A binder for this MarR family transcriptional regulator from Eubacteriales faces a mixed chemical problem. The site, largely helical, sets prolines and leucines beside lysine, arginine and acidic side chains, so covering its nonpolar surface means also accommodating the charged groups around it.

Target sequence: MDERTVRIEENLRRVCYKIKKKGREILNDVDITPPQFEALQYLIYEQNLTIGELSSRMYLACSTVTDLLDRMERNELVKRVKDENDRRIVRIEVLQKGHDLLQSVMETRRKYVAEIMTELSEDTINGIDDSFRIFNEKVEL

Starting binder, a 71-residue miniprotein: EYIEFTEKDVKILKELKKNDPDAFNIFLIYLDGGGPMDYDFLGKYYSKEVIEILEKYVDSENTYENRKKVV

The two are predicted to dock like this:
Amino acid sequence: MDERTVRIEENLRRVCYKIKKKGREILNDVDITPPQFEALQYLIYEQNLTIGELSSRMYLACSTVTDLLDRMERNELVKRVKDENDRRIVRIEVLQKGHDLLQSVMETRRKYVAEIMTELSEDTINGIDDSFRIFNEKVEL
Amino acid sequence: EYIEFTEKDVKILKELKKNDPDAFNIFLIYLDGGGPMDYDFLGKYYSKEVIEILEKYVDSENTYENRKKVV
Repeated sequence: MDERTVRIEENLRRVCYKIKKKGREILNDVDITPPQFEALQYLIYEQNLTIGELSSRMYLACSTVTDLLDRMERNELVKRVKDENDRRIVRIEVLQKGHDLLQSVMETRRKYVAEIMTELSEDTINGIDDSFRIFNEKVEL
Repeated sequence: EYIEFTEKDVKILKELKKNDPDAFNIFLIYLDGGGPMDYDFLGKYYSKEVIEILEKYVDSENTYENRKKVV
């Protein structure tokens, strides 16, 4: 195995670990649990999911997701709304507090990334940017 | 720190997976992401032993390898 390939794999694994650990520290500072945060991300990025759709995304039974949503609704992160075209359908709307919470977490993560780059040259930063873009395009899941 | 699941821990988690798949999937969400522990919520799904496993291993360097032992 080429030594450069070995170093790339090792550095990827170590960076992933460090970023995951920082993400956990950031969540410790906000009033949301990991299952709630995962649910919030699905609801914001895929918008207006039903309970059944969220249940499928999270691999949890609808009753478990309902309990999770009840807790999030009490914390004013989300609310249930009836579908505009079919009032039998209940969708989950993210409230402003939920949007602000996700935005705050993401801004904190981005500030951390920016701090890492503070002492790096523009050429190095551009190299990192290009390398991550290229690698992301090549990795197929 | 590199901390591997013991054989006892793996046995406990595999029983959880078999008996309560939702609780097991919630365990994985905590293990993968970490964050604040809501003990009222966790106590609904977990014995004290499972909570102690989560607390011990959530910050280990090898959570991915540990995860693979039980999924």

All structures and binding effects described here are computed predictions and have not been measured at the bench.

As a variant of the starting design, Y30K is predicted to be a far weaker binder. The binder's Tyr30 rests against the target's Pro34 and Pro35, whereas the lysine variant has no reliable modelled placement. Aromatic rings stack well on proline, and a flexible, charged chain is probably a poor substitute.

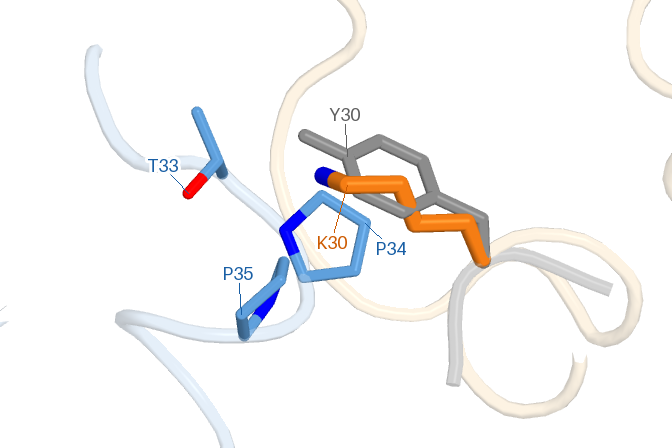
Y30K, with the variant overlaid on the earlier pose, shows the old side chain in gray, the new in orange and target Thr33, Pro34 and Pro35 in blue. In every panel, a dashed line is a polar contact in that particular model; the discussion ignores those that don't recur across predictions.

Once D22A, G33Y and V58S are in the sequence, predicted affinity is lower. The binder's Asp22 had hydrogen-bonded to target Thr64 and the Ala61 backbone, which an alanine side chain cannot do. Its Gly33 had grazed target Lys20 and Arg24, and its Val58 backbone had bonded to Arg24. The new complex is too uncertain to apportion the loss.

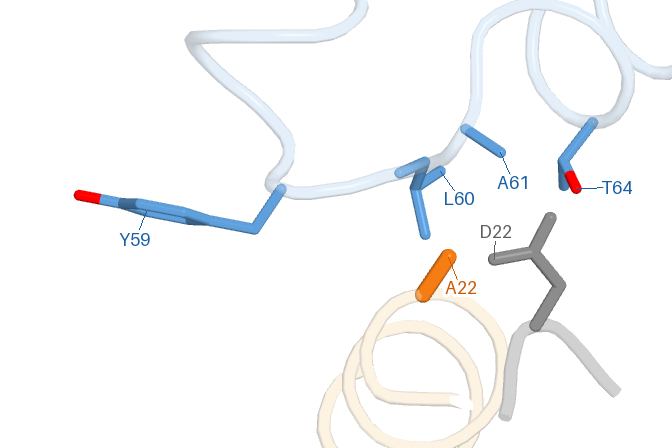
D22A is shown beside target Tyr59, Leu60, Ala61 and Thr64.

Engineered into the starting design, D22N and G33Q greatly tighten predicted binding, and this variant becomes the best design so far. The binder's Asn22 keeps both hydrogen bonds without a charge, while Gln33 reaches target Leu27 and Pro34, covering surface that glycine could not. Elsewhere, binder Ile26 meets target Thr64, Ile29 meets Leu60, and Asp40 forms a salt bridge with Arg71. Either substitution, or both, may be responsible.

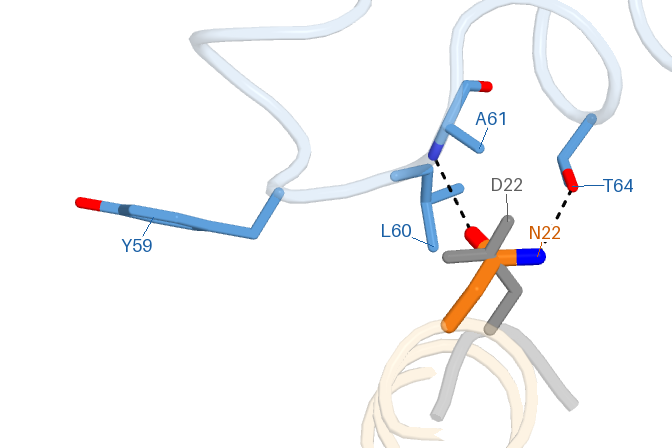
D22N is shown beside target Tyr59, Leu60, Ala61 and Thr64.

The next variant carries T63V, and the computed verdict is destabilizing for binding. The binder's Thr63 hydrogen-bonds to target Lys20; valine, similar in shape but lacking the hydroxyl, only brushes it. A bond from binder Tyr2 to target Arg13 also disappears. The hydroxyl appears to be what matters.

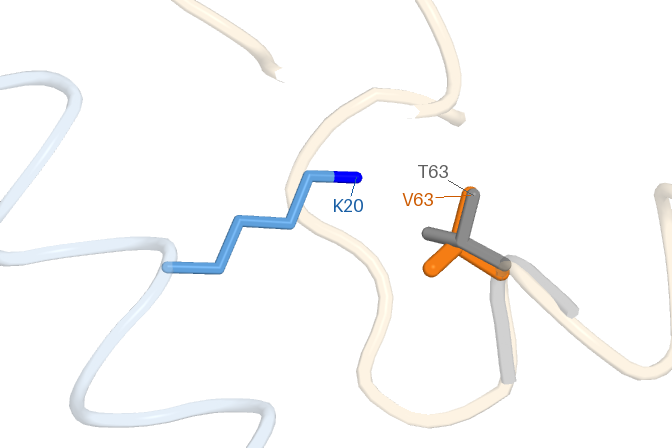
T63V is shown with target Lys20.

For the binder carrying D40N, predicted association is disfavored relative to the best design so far. Its salt bridge to target Arg71 becomes a hydrogen bond from a neutral amide. Since the partner is retained, the loss suggests that the negative charge itself contributes.

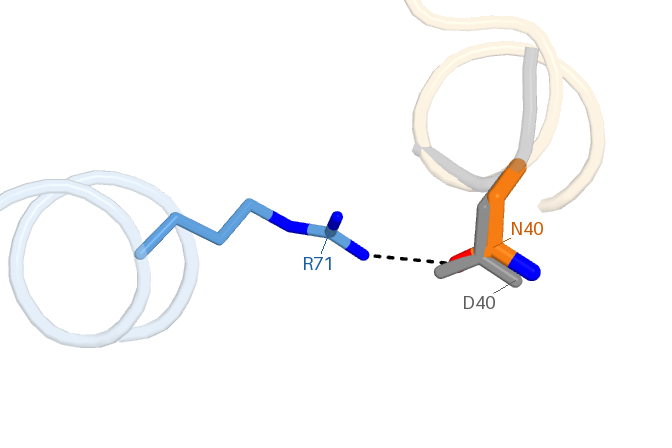
D40N is shown with target Arg71.

The K44H variant is modelled as a weaker binder. The binder's Lys44 pairs with target Asp67, despite lying near the like-charged Arg71. Histidine, shorter and mostly neutral, scarcely reaches Asp67, and binder Ile29 loses target Leu60. The salt bridge seems worth the nearby repulsion.

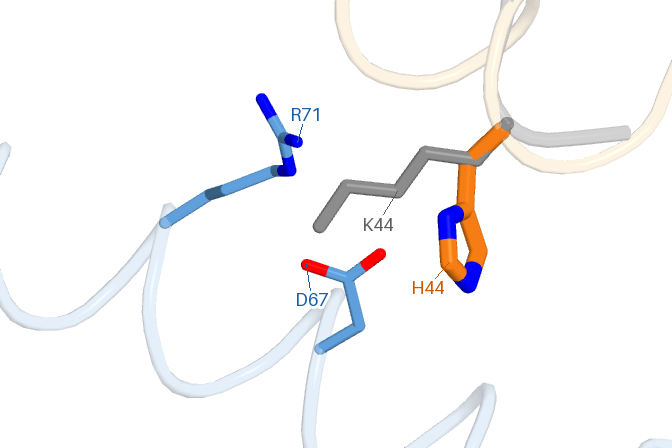
K44H is shown with target Asp67 and Arg71.

With E65D in the sequence, expected affinity is essentially unchanged, and the substitution is not kept. Neither acid makes a lasting contact with the target. Binder Ile29 loses its contact with target Leu60 here too, at no evident cost.

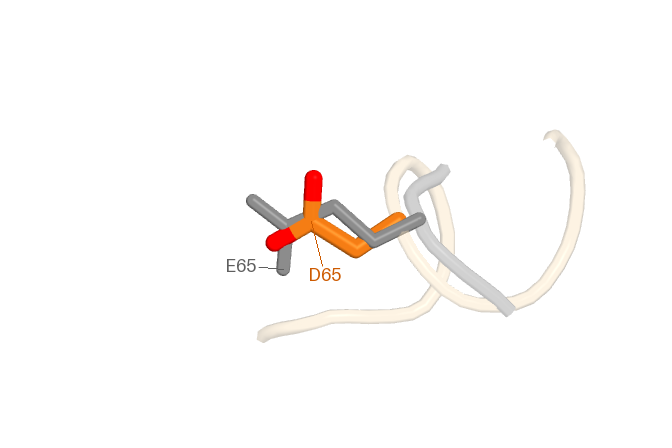
E65D is shown with no target residue near enough to draw.

Introduced together, E1V and D32N loosen predicted binding. Both binder positions remain marginal, the first near target Tyr17 and the second near Lys20. However, the bonds from binder Tyr2 to target Arg13 and from the Leu31 backbone to Lys20 vanish, as does the Ile29 contact with Leu60. Removing two acids near a basic surface may contribute, but their effects cannot be separated.

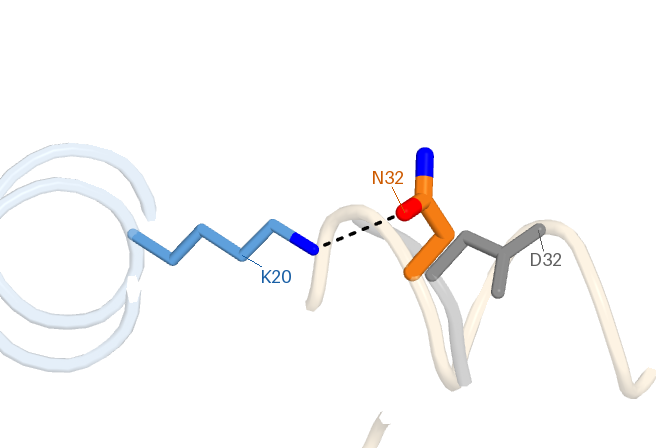
D32N is shown with target Lys20.

For the combination of L31F, D40E and E65D, the computed verdict is stabilizing, making this the best design so far. The binder's Phe31 keeps the backbone bond to target Lys20, Glu40 keeps the Arg71 salt bridge on a longer chain, and Asp65 stays clear of the target. Binder Pro36 gains contact with target Asp31. E65D was neutral alone, which points toward the other two, though such similar contacts explain little.

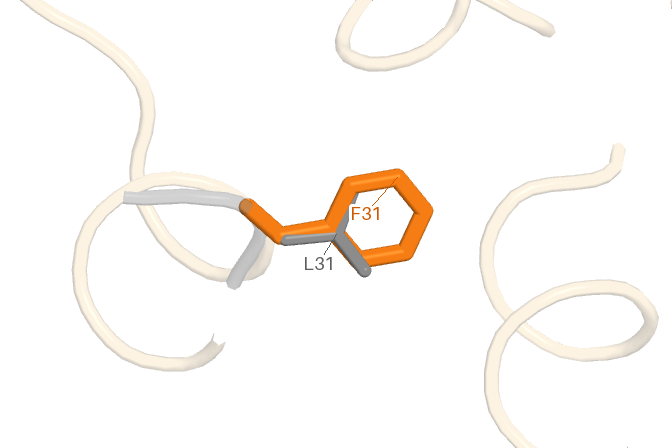
L31F is shown with no target residue near enough to draw.

With Y30F and F41M, predicted association is strongly disfavored. The binder's Phe30 still covers the target's two prolines, while Met41 trades the former ring's contacts with target Asp67 and Arg71 for Pro35 and Leu68. Some contacts appear elsewhere, but binder Pro36 loses target Asp31 and Ile32. The cost could lie in the missing hydroxyl at 30, the missing ring at 41, or both.

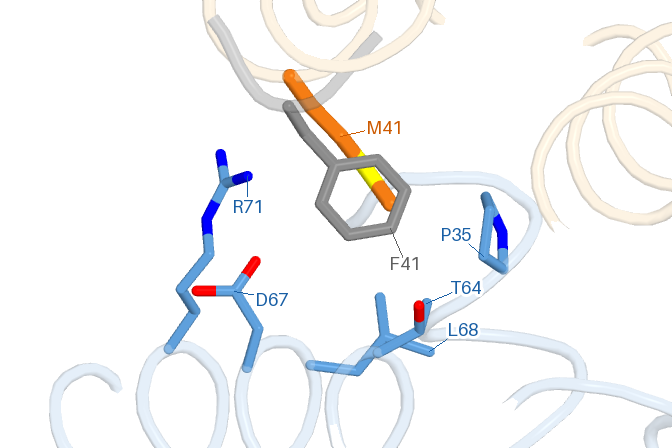
F41M is shown among target Pro35, Thr64, Asp67, Leu68 and Arg71.

A variant bearing I29R and Y30V is predicted to bind far more weakly. The binder's Ile29 had nestled among target Pro34, Pro35, Glu38 and Leu60, with Tyr30 alongside on the prolines. No dependable arrangement emerges for the variant. Placing a charge on this largely nonpolar patch while shrinking the neighboring ring plausibly undermines the fit.

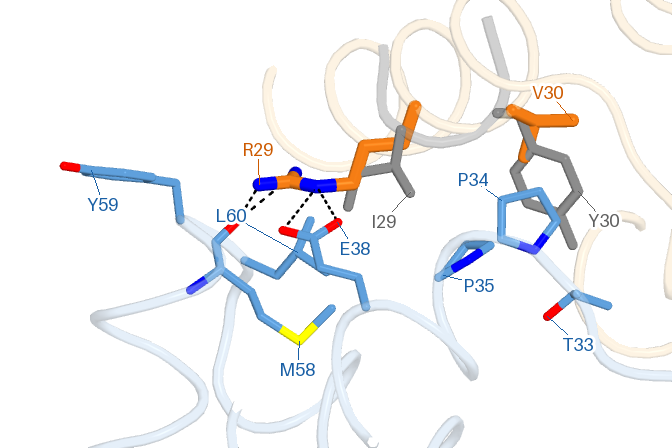
I29R and Y30V are shown near target Pro34, Pro35, Glu38 and Leu60.

Once Y30L, E40A and D65E are present, predicted affinity is much lower. The binder's Leu30 still touches both prolines, but Ala40 forfeits the salt bridge to target Arg71, and Glu65 merely skims Arg13. Binder Pro36 and Phe41 also lose contacts. The result fits the earlier need for an acid at 40, although the loss of tyrosine may matter as well.

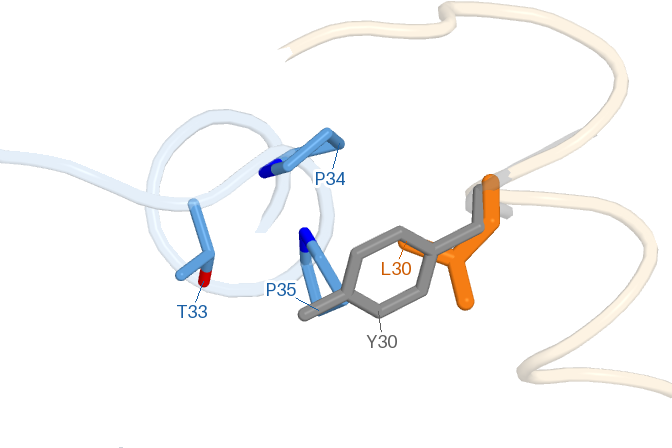
Y30L is shown beside target Thr33, Pro34 and Pro35.

Engineered into the best design so far, F31R and E61F greatly loosen modelled binding. The binder's Arg31 lacks the backbone bond to target Lys20 and lies near that lysine and Arg24. Where binder Glu61 lay against target Tyr17, Phe61 bonds to its backbone and leans on Arg24. Binder Ile29, Gln33 and Asp59 each lose a contact. Adding a cation and removing an acid probably suits this basic patch poorly.

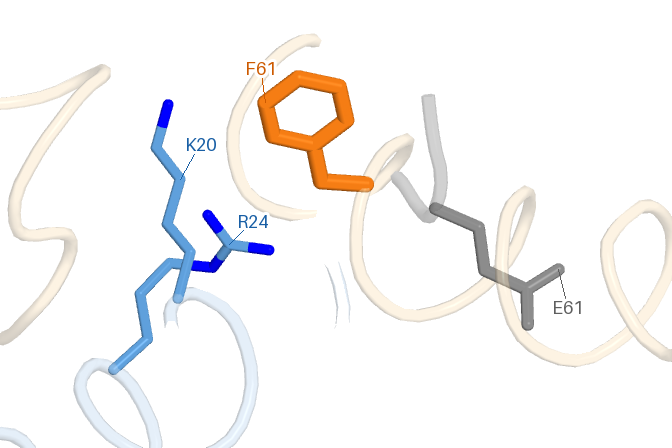
E61F is shown with target Lys20 and Arg24, the old binder overlaid on the new pose.

For I26A, G35S and K44L together, the computed verdict is strongly destabilizing. Beforehand, binder Ile26 lay on target Thr64, Gly35 passed close to Leu27 and its neighbors, and Lys44 paired with Asp67. The variant cannot be placed with confidence. Lost bulk, a crowded loop and the missing charge are all possible causes.

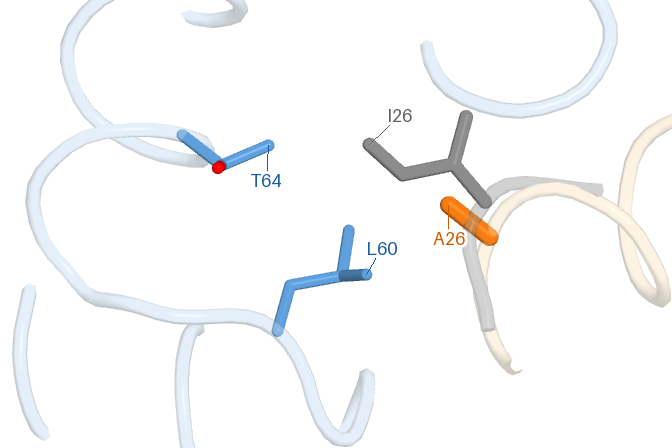
I26A is shown near target Leu60 and Thr64, the variant overlaid on the earlier pose.

For the binder carrying N25H, I29M and E61A, predicted association is disfavored. Its His25 touches target Tyr59 but lacks asparagine's hydrogen bond to that backbone. Met29 exchanges target Pro34 for Met58, and Ala61 still meets Tyr17. Binder Gln33 gains a bond to target Arg109 and Ile26 reaches Leu60, while Asn22 loses its packing with Ala61. The new contacts apparently fail to repay what is lost.

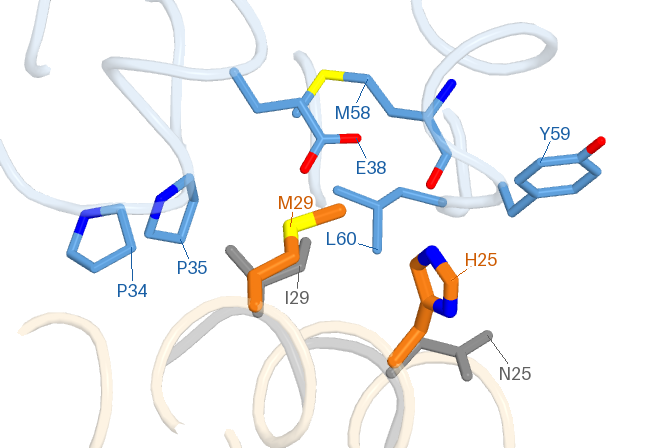
I29M and N25H are shown near target Pro34, Pro35, Glu38, Met58, Tyr59 and Leu60.

The Y46L variant is predicted to be a stronger binder and becomes the best design so far. Neither side chain holds a contact with the target. Nearby, binder Phe41 gains target Thr64, and Tyr45 moves its hydrogen bond from Thr64 to Asp67. The benefit is presumably indirect, with this loop residue adjusting how the preceding helix sits.

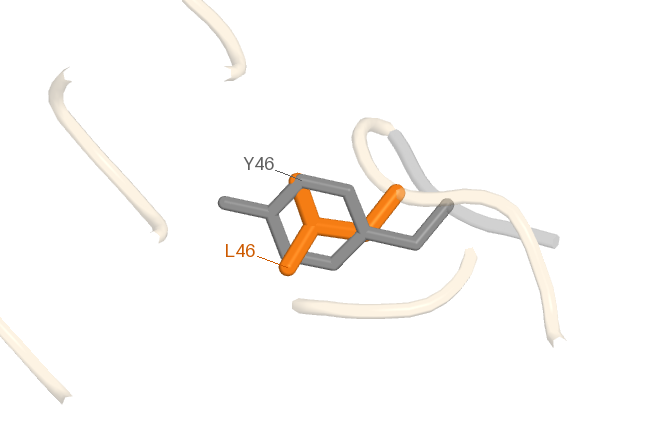
Y46L is shown with no target residue near enough to draw.

Once P36A, F41Y and V58L are introduced, expected affinity is far lower. The binder's Ala36 gives up target Leu27 and Asn28, though it gains Thr33 and a backbone bond with Ile32. Tyr41 bonds to the target's Thr64 backbone, while Leu58 loses the backbone bonds to Lys20 and Arg24. Disturbing two binder loops may outweigh the new hydrogen bonds, but no single cause is isolated.

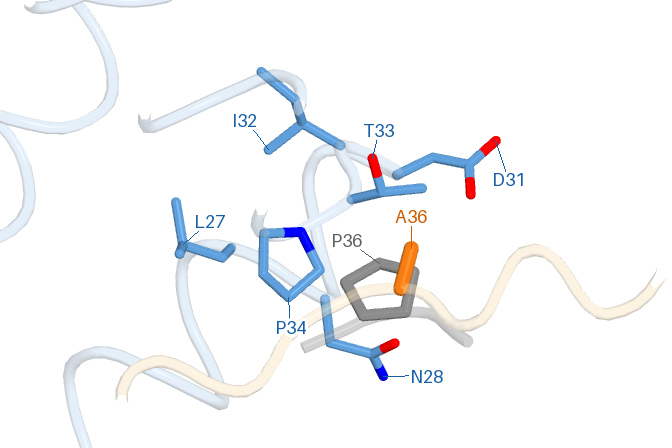
P36A is shown among target Leu27, Asn28, Asp31, Ile32, Thr33 and Pro34.

The best design overall is therefore the Y46L variant, which also carries D22N, L31F, G33Q, D40E and E65D. Its interface is modelled with confidence, and its predicted binding is far better than that of the starting design.

Final sequence: EYIEFTEKDVKILKELKKNDPNAFNIFLIYFDQGGPMDYEFLGKYLSKEVIEILEKYVDSENTYDNRKKVV

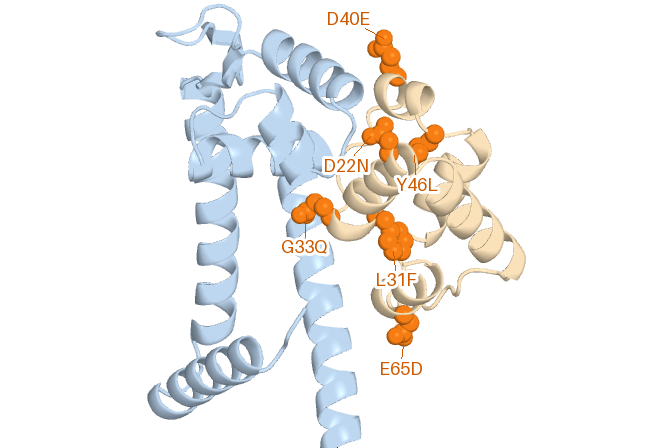
The final complex shows the target in pale blue, the binder in pale orange and the side chains that differ from the start as orange spheres.

The predictions favor a binder that covers the target's Pro34, Pro35 and Leu60 with Ile29 and Tyr30, flanked by Gln33 and Pro36 on target Leu27. Binder Ile26, Phe41 and Tyr45 cover target Thr64, with Phe41 extending to Leu68. Small amides at binder positions 22 and 25 supply hydrogen bonds to the target backbone. Among these positions, only 30 was tested alone, so support for the rest comes from contacts and combined substitutions.

Around that core, the predictions favor complementary polar groups: an acid at binder position 40 for target Arg71, lysine at 44 for Asp67, and a hydroxyl at 63 for Lys20. Binder Asp38 and Asp59 add salt bridges to target Arg71 and Arg24, and leucine is preferred to tyrosine at 46, outside the direct interface. The changes to avoid are those that replace Tyr30, neutralize the salt bridges at 40 or 44, or remove the hydroxyl at 63. With less certainty, the same holds for placing a cation at 29 or 31 and for disturbing the backbone bonds to target Lys20 and Arg24.